# A nanobody against a bacterial Ada metal-binding domain

The target was a bacterial protein containing an Ada DNA repair metal-binding domain. The binding site lay near its N-terminus, on a helical stretch and the loops at either end. The binder was a 117-residue nanobody, with binding loops CDR1, CDR2 and CDR3.

Target sequence: MIRHTALDRSLLHRLLRQKKLTLGGNRNLRIYGRLDCRAGKRMNVENRVFFADEAEALANGYRPCAVCMPAAYRRWLRHQ

Starting nanobody: QVQLQESGGGLVQPGGSLRLSCAASGSISRIQMMGWYRQAPGKQREPVAISIETRPPFYAEPVKGRFTISRDNAQNKVYLQMNSLKPEDTAVYYCWLLDAGLEKNSWGQGTQVTVSS

This is the structural model for those sequences.
């Protein structure tokens, strides 16, 4: 889990382009989702985090966004 | 509070090789990323190769296939094997790390790499 504020813009853009980071999250809400999620674009940057994949997000105690990842959210609910 | 010590820079002919080393010391919690940036004269400092905890490393496009990053987690060291060096690789190379526990990054003082006939 990497905070948005820990990366300079150049490195962040390159990591996203090379798919080293594929998911975003809100550290206050403990929700992860797709990078193109509309809710993510309005998030305060201090709350934004990035994950390499779902396994990392789940290991850090984040749940899938019910809006942009509804199938992942339903799977998460079944294992609670 | 984290200190980075680079070594292995120098002067080399085009087509030659160098191996950079960086050792991290001090109050380290968990190194999430560790690697190398470079700054050529008149250019902005840019990422070159970054070792990422539990993931394949990042390589900048100009160095893919020529440079290899490796990490010694037991000694908190990172290495950059630089092969097939070109004059455009001439820069000051800076070691960099991101500590997840500190939520801060750290920089080395830099080591000069010069590729010239």
């Amino acid at each position: 889990m990497i905070r948005h504020t820990a990366l300079d813009r150049s490195l962040l853009h390159r990591l996203l382009r090379q798919k080293k980071l594929t998911l975003g999250g809100n550290r206050n809400l403990r929700i992860y989702g797709r990078l193109d999620c509309r809710a993510g674009k309005r998030m305060n940057v201090e709350n934004r985090v990035f994950f390499a994949d779902e396994a990392e997000a789940l290991a850090n105690g984040y749940r899938p966004c019910a809006v942009c990842m509804p199938a992942a959210y339903r799977r998460w609910l079944r294992h609670q | 509070q984290v200190q980075l010590q680079e070594s292995g820079g120098g002067l080399v002919q085009p087509g030659g090789s160098l191996r950079l080393s960086c050792a991290a010391s001090g109050s380290i919690s968990r190194i999430q990323m560790m690697g190398w940036y470079r700054q050529a004269p008149g250019k902005q400092r840019e990422p070159v190769a970054i070792s990422i905890e539990t993931r394949p490393p990042f390589y900048a496009e100009p160095v893919k296939g020529r440079f290899t990053i490796s990490r010694d987690n037991a000694q908190n060291k990172v290495y950059l094997q630089m092969n097939s060096l070109k004059p455009e690789d001439t820069a000051v190379y800076y070691c960099w790390l991101l500590d997840a526990g500190l939520e801060k990054n750290s920089w080395g003082q830099g080591t000069q790499v010069t590729v010239s006939s």

Residues are numbered sequentially along each chain, without an antibody numbering scheme. All structures and binding effects described here were computed, and none is an experimental finding.

The target offered a nonpolar surface made of I2, A6, L7, L11 and L15, bordered by the charged or polar R3, D8, R14, Q18 and K20. The nanobody met it with all three loops and part of its framework, where Y37 hydrogen-bonded to target D8 and E46 formed a salt bridge with target R14. Each variant was made from, and compared with, the best design so far, called the template.

## CDR1 and CDR2 side chains

Changing I to T at position 52, in CDR2, lowered computed binding. The isoleucine had rested against target K20, whereas threonine made no steady contact. Binder R55 and P56 picked up contacts with K20, and R55 gained a hydrogen bond to the backbone of target A52, but these did not compensate. The smaller, more polar threonine was probably a poorer partner for the hydrocarbon part of the lysine.

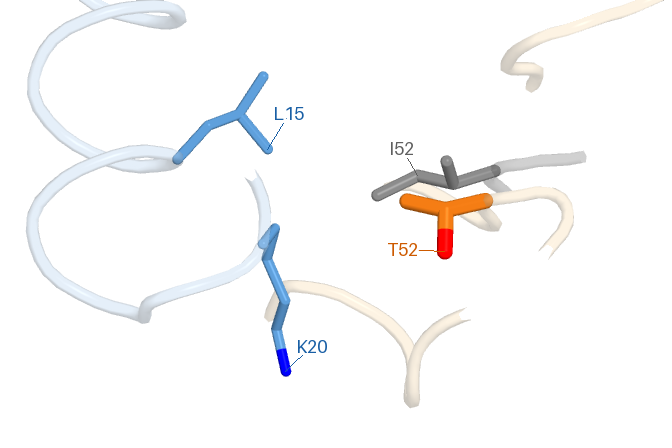
I to T at position 52 is shown near target L15 and K20, with the old side chain gray, the new one orange and target residues blue. The close-ups each come from a single predicted structure, whose polar contacts are dashed; only those that persist from model to model count as bonds in the text.

With M to K at position 33, in CDR1, the modelled interface deteriorated sharply. Methionine had lain against target I2 and L15, and the lysine variant could not be placed on the target with confidence. Lysine is similarly long and flexible, but its charged tip would probably be costly to bury among such nonpolar neighbors.

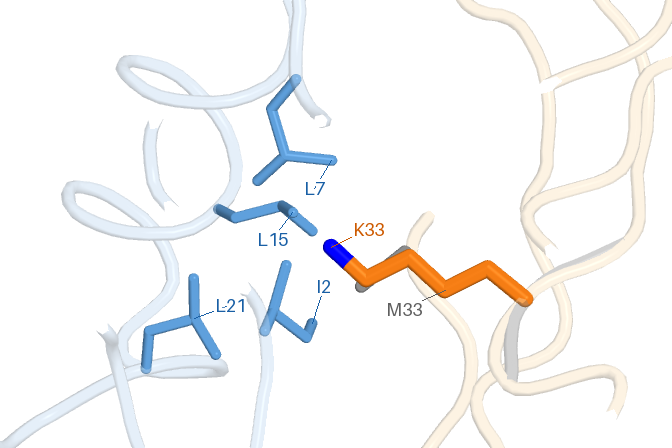
M to K at position 33 is laid onto the template's pose, with target I2, L7, L15 and L21.

The substitution of R to P at position 55, in CDR2, was computed to be very unfavorable. Arginine had touched target A52 and formed a salt bridge with target D53, while the variant had no reliable binding arrangement. Proline removes the charge and restricts the backbone, here directly before two other prolines, so either effect could have been responsible.

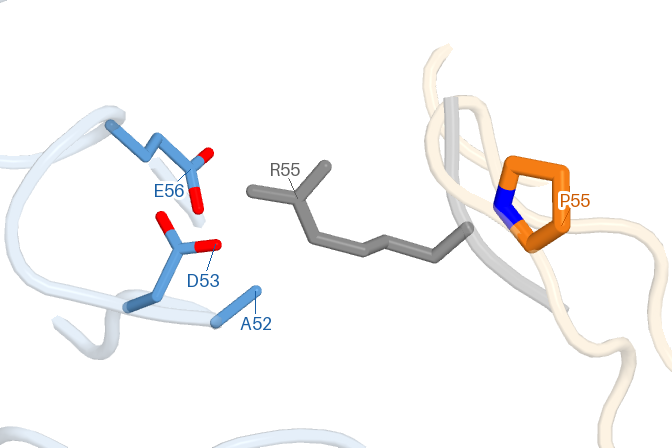
R to P at position 55 is laid onto the template's pose, with target A52, D53 and E56.

When P was changed to W at position 57, also in CDR2, computed binding went up. Proline had offered only a backbone hydrogen bond to target K20. Tryptophan kept that bond and spread its ring against target I2, L15, K20 and L21, which suggested that it covered nonpolar surface beyond proline's reach.

The surrounding contacts shifted as well. Binder I50 came against target L11, and binder E61 hydrogen-bonded to target Q18, while binder Q32, M33 and I52 lost their packing on target I2, L15 and K20, respectively. This variant became the template.

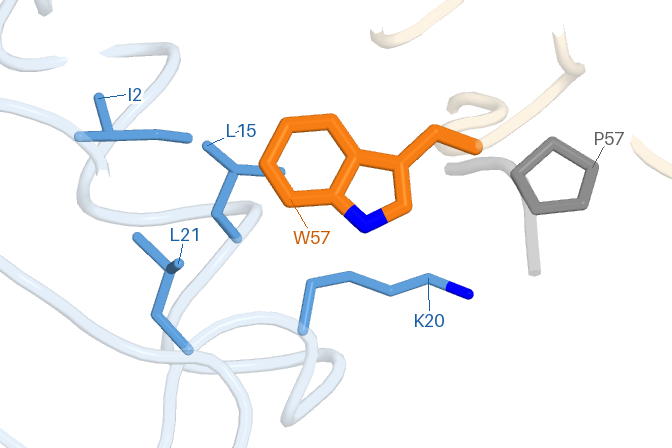
P to W at position 57 is shown with target I2, L15, K20 and L21.

A variant with Q to G at position 32, in CDR1, was predicted to bind much more weakly. Glutamine had made a hydrogen bond to the backbone of target M1, and with glycine no dependable model of the complex emerged. Losing the side chain may have released the target's N-terminus, although glycine could also have loosened CDR1 itself.

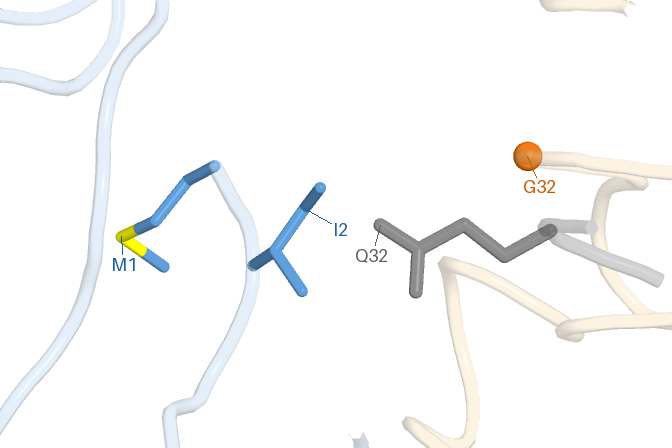
Q to G at position 32 is shown with target M1 and I2.

## The helix face and the CDR3 edge

Combining W to I at position 57 with F to L at position 58 sent computed binding far down. Isoleucine retained only target L15 from the tryptophan's broad footprint and lost the backbone bond to target K20. Binder F58 had covered target R14, L15 and Q18, but leucine reached only R14.

The contacts of binder I50 and E61 also disappeared, and gains by binder W96 and N105 did not offset the losses. Smaller aliphatic side chains appeared to cover this surface poorly, though the two effects could not be separated.

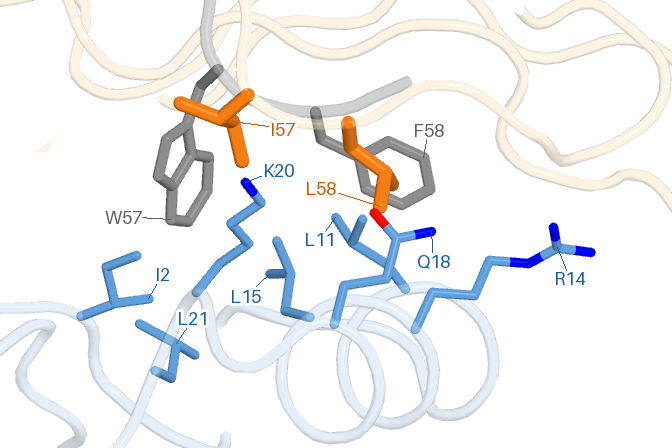
W to I at position 57 and F to L at position 58 are shown with target I2, L11, R14, L15, Q18, K20 and L21.

Another pair, F to I at position 58 and K to E at position 104, was computed to be strongly unfavorable. The position of this variant on the target was uncertain. Binder K104, in CDR3, had made no steady contact, so the loss of the F58 ring from the helix was the more obvious suspect. An indirect effect of the charge reversal remained possible.

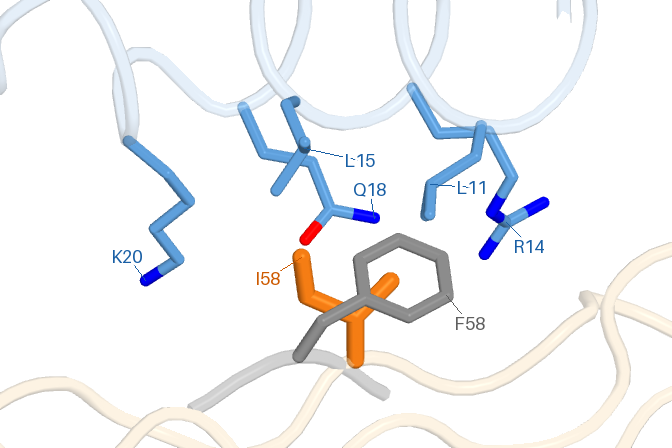
F to I at position 58 is shown with target L11, R14, L15, Q18 and K20.

Changing N to V at position 105, in CDR3, left computed binding essentially unchanged. Asparagine only grazed target A6 in this template, and valine did the same, while binder W96 gained a contact with target L11. The position seemed too peripheral for its polarity to matter much, and the template kept asparagine.

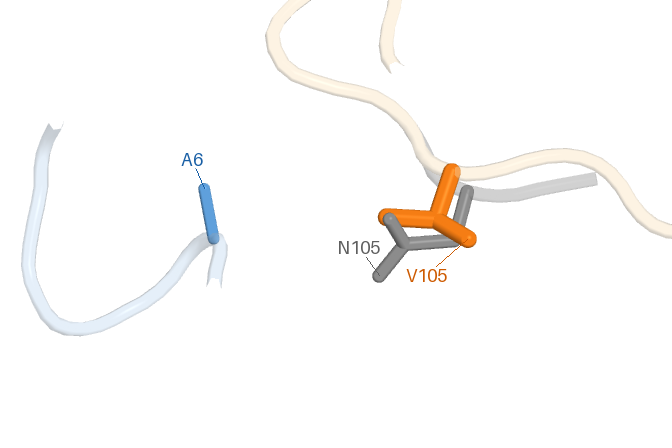
N to V at position 105 is shown beside target A6.

On its own, F to L at position 58 made the modelled interface deteriorate greatly. Leucine still touched target R14, L15 and Q18, and binder W96 gained target L11. However, binder I50 lost L11, and binder E61 lost its hydrogen bond to Q18. Touching the same residues was evidently not enough: the flat phenyl ring probably fitted the helix more closely and helped position the neighboring contacts.

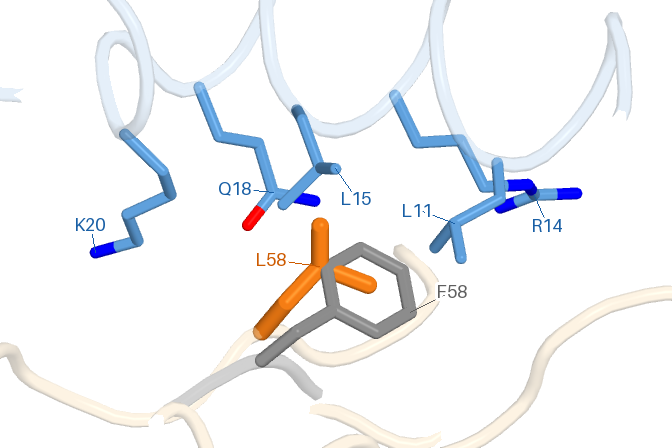
F to L at position 58 is shown with target L11, R14, L15, Q18 and K20.

The variant carrying both I to L at position 52 and E to D at position 103 was predicted to bind more tightly. Leucine, like isoleucine in this template, only brushed target I2. In CDR3, aspartate preserved the salt bridge that glutamate had made with target R3. The contacts therefore did not explain the gain, and neither substitution could be credited alone. Both were carried into the new template.

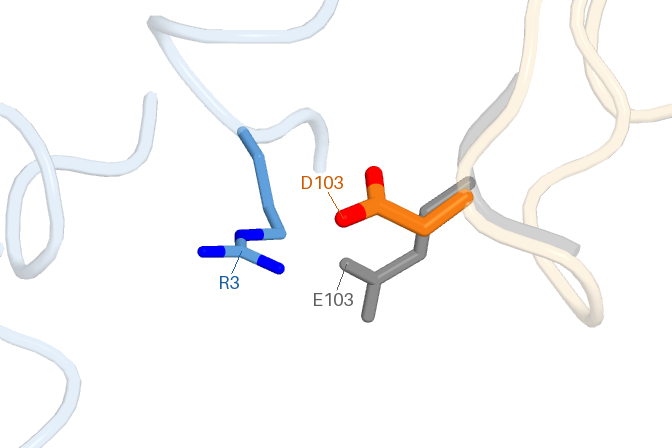
E to D at position 103 is shown with target R3.

## Around the target's N-terminus and helix

Computed binding fell steeply with M to H at position 33. In this template methionine lay against target I2 and L7, and the histidine variant gave no trustworthy pose. Together with the lysine result, this suggested that the position needed a nonpolar side chain, perhaps also one flexible enough to fit between its neighbors.

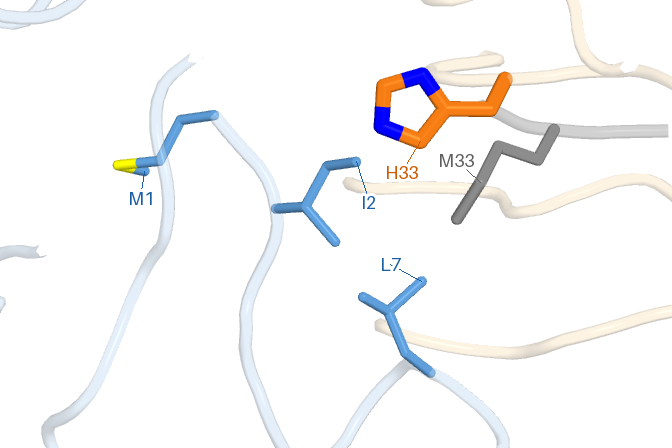
M to H at position 33 is shown with target M1, I2 and L7.

Introducing Q to F at position 32 together with W to Y at position 57 was computed to be highly unfavorable. Phenylalanine exchanged the hydrogen bond to target M1 for packing against target I2. Tyrosine kept target L15 and K20, including the backbone bond, but did not reach target I2 or L21. Either the missing polar contact or the smaller ring could have caused the decline.

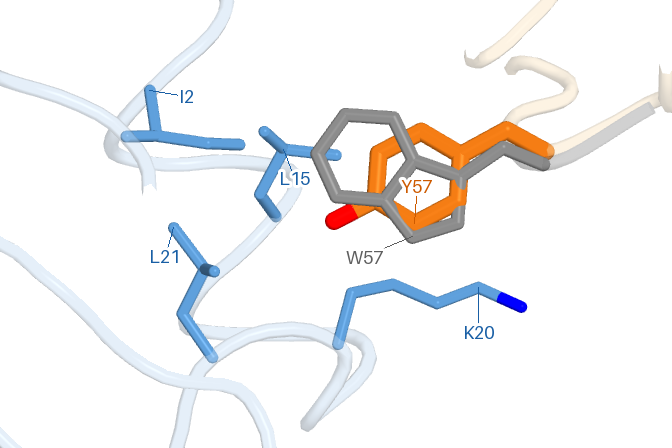
W to Y at position 57 is shown with target I2, L15, K20 and L21.

As a single substitution, F to I at position 58 was predicted to weaken binding greatly. Phenylalanine by then also covered target L11. Isoleucine lost that contact, kept target R14, L15 and Q18, and reached target K20.

The disruption spread to binder E46, which lost its salt bridge with R14, and again to the contacts of binder I50 and E61. As with leucine, a branched side chain seemed unable to support the surrounding interface as the ring did.

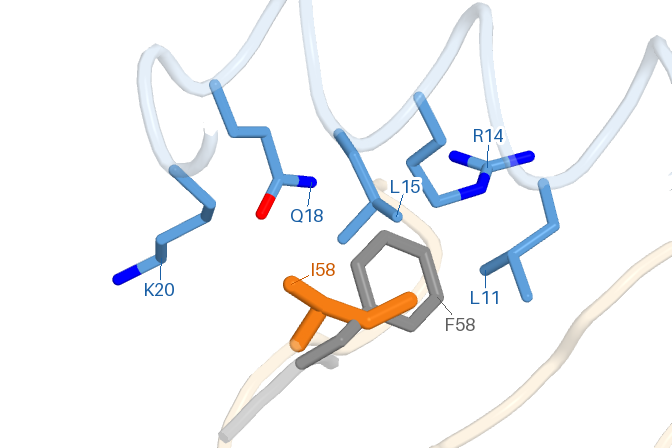
F to I at position 58 is shown with target L11, R14, L15, Q18 and K20.

## CDR3 and the CDR2 strand

With L to K at position 98, in CDR3, computed binding went down. Both side chains rested on target A6, but the salt bridge between binder D103 and target R3 disappeared. The added positive charge may have competed for the aspartate or repelled the arginine.

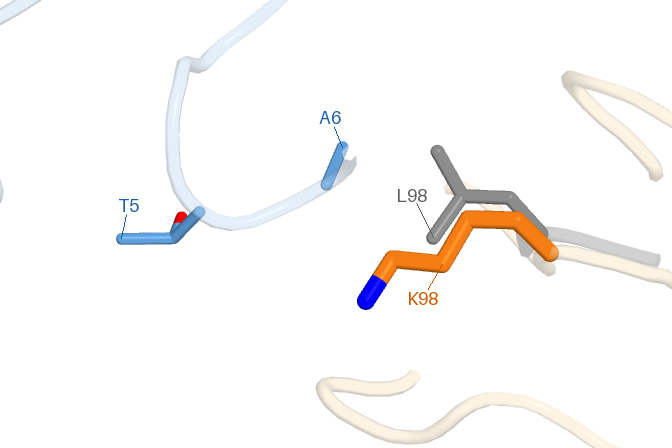
L to K at position 98 is shown with target T5 and A6.

The modelled interface deteriorated severely when L to P at position 52 was paired with F to L at position 58. Proline gave up the light contact with target I2, and leucine held target L15 and Q18 but lost target L11 and R14. Binder M33 left target I2 and L7, and binder W57 lost its backbone bond to target K20.

New contacts from binder Q32, D103 and N105 did not compensate. Because leucine at position 58 had already been very unfavorable alone, the proline's share was unclear.

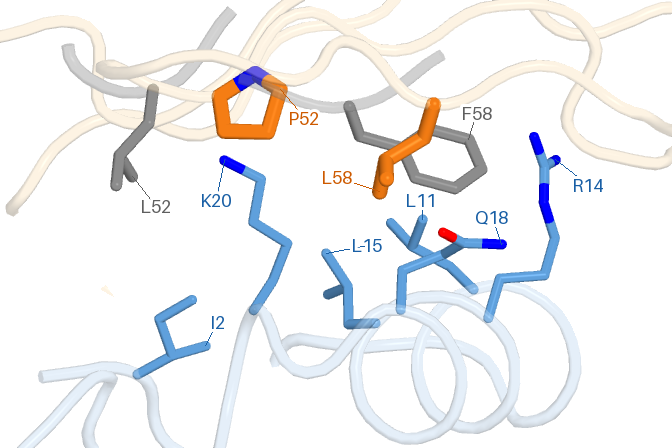
F to L at position 58 and L to P at position 52 are shown with target I2, L11, R14, L15, Q18 and K20.

Changing Y to H at position 59, in CDR2, was computed to be about neutral. Both residues hydrogen-bonded to target Q18 through the binder's backbone, an interaction that need not depend on the side chain. The template retained tyrosine.

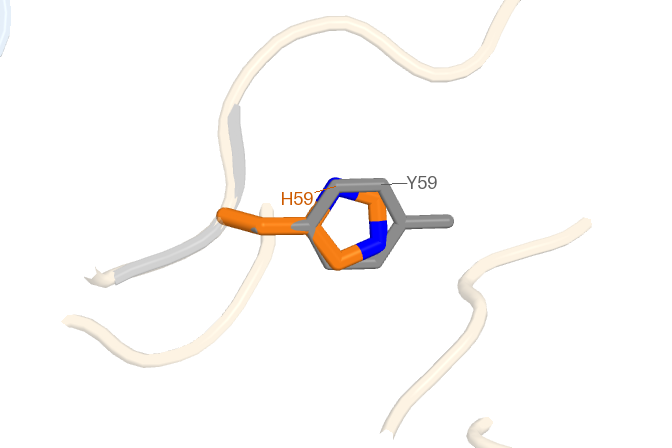
Y to H at position 59 is shown, with no target residue close enough to be drawn.

For L to Y at position 98, the modelled interface improved. Tyrosine lay against target A6 as leucine had, so no new partner accounted for the gain. Its broad ring may have covered the small alanine more fully without bringing in a charge, as lysine had done. This variant became the template.

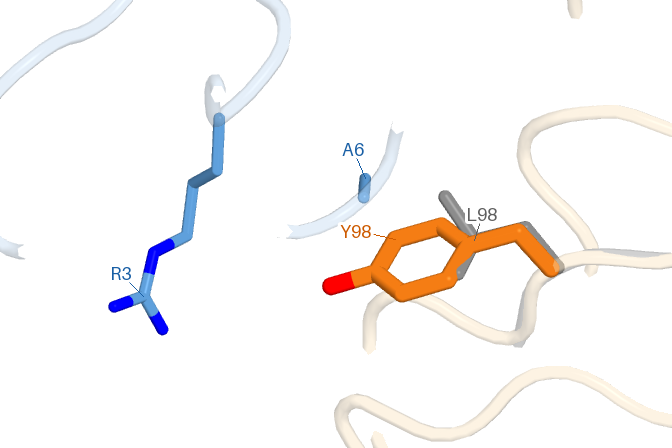
L to Y at position 98 is shown with target R3 and A6.

## The complete interface

The best design carried I to L at position 52, P to W at position 57, L to Y at position 98 and E to D at position 103. It was predicted to bind much more tightly than the starting nanobody, and its interface was modelled with confidence.

Final nanobody: QVQLQESGGGLVQPGGSLRLSCAASGSISRIQMMGWYRQAPGKQREPVAISLETRPWFYAEPVKGRFTISRDNAQNKVYLQMNSLKPEDTAVYYCWLYDAGLDKNSWGQGTQVTVSS

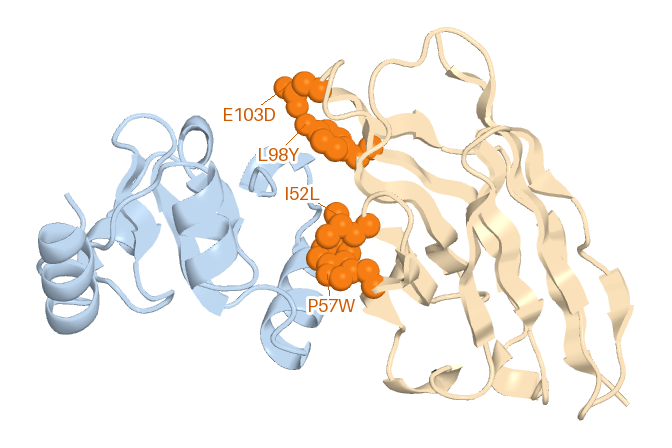
The whole final complex is shown with the target pale blue, the binder pale orange and the side chains that differ from the start as orange spheres.

The predictions favored large aromatic side chains over the target's nonpolar surface: binder W57 against target I2, L15 and K20, and binder F58 against target L11, R14, L15 and Q18. They also favored nonpolar M33 beside target I2 and L7, and uncharged, aromatic Y98 over target A6. Binder P47, I50 and W96 completed the packing around target L11 but were never varied.

At the rim, the models favored keeping binder Q32 for the backbone of target M1. The best design also paired acidic D103 with target R3, and retained the untested links from binder Y37, E46 and E61 to target D8, R14 and Q18. Binder positions 59 and 105 each tolerated the one replacement tried.

The predictions argued against leucine or isoleucine at binder position 58, lysine or histidine at 33, glycine at 32, threonine at 52, proline at 55 and lysine at 98. Smaller replacements for W57 also fared poorly, though only alongside other substitutions. Overall, they favored a close aromatic fit on the helix, with charges kept at the edge beside partners of opposite sign.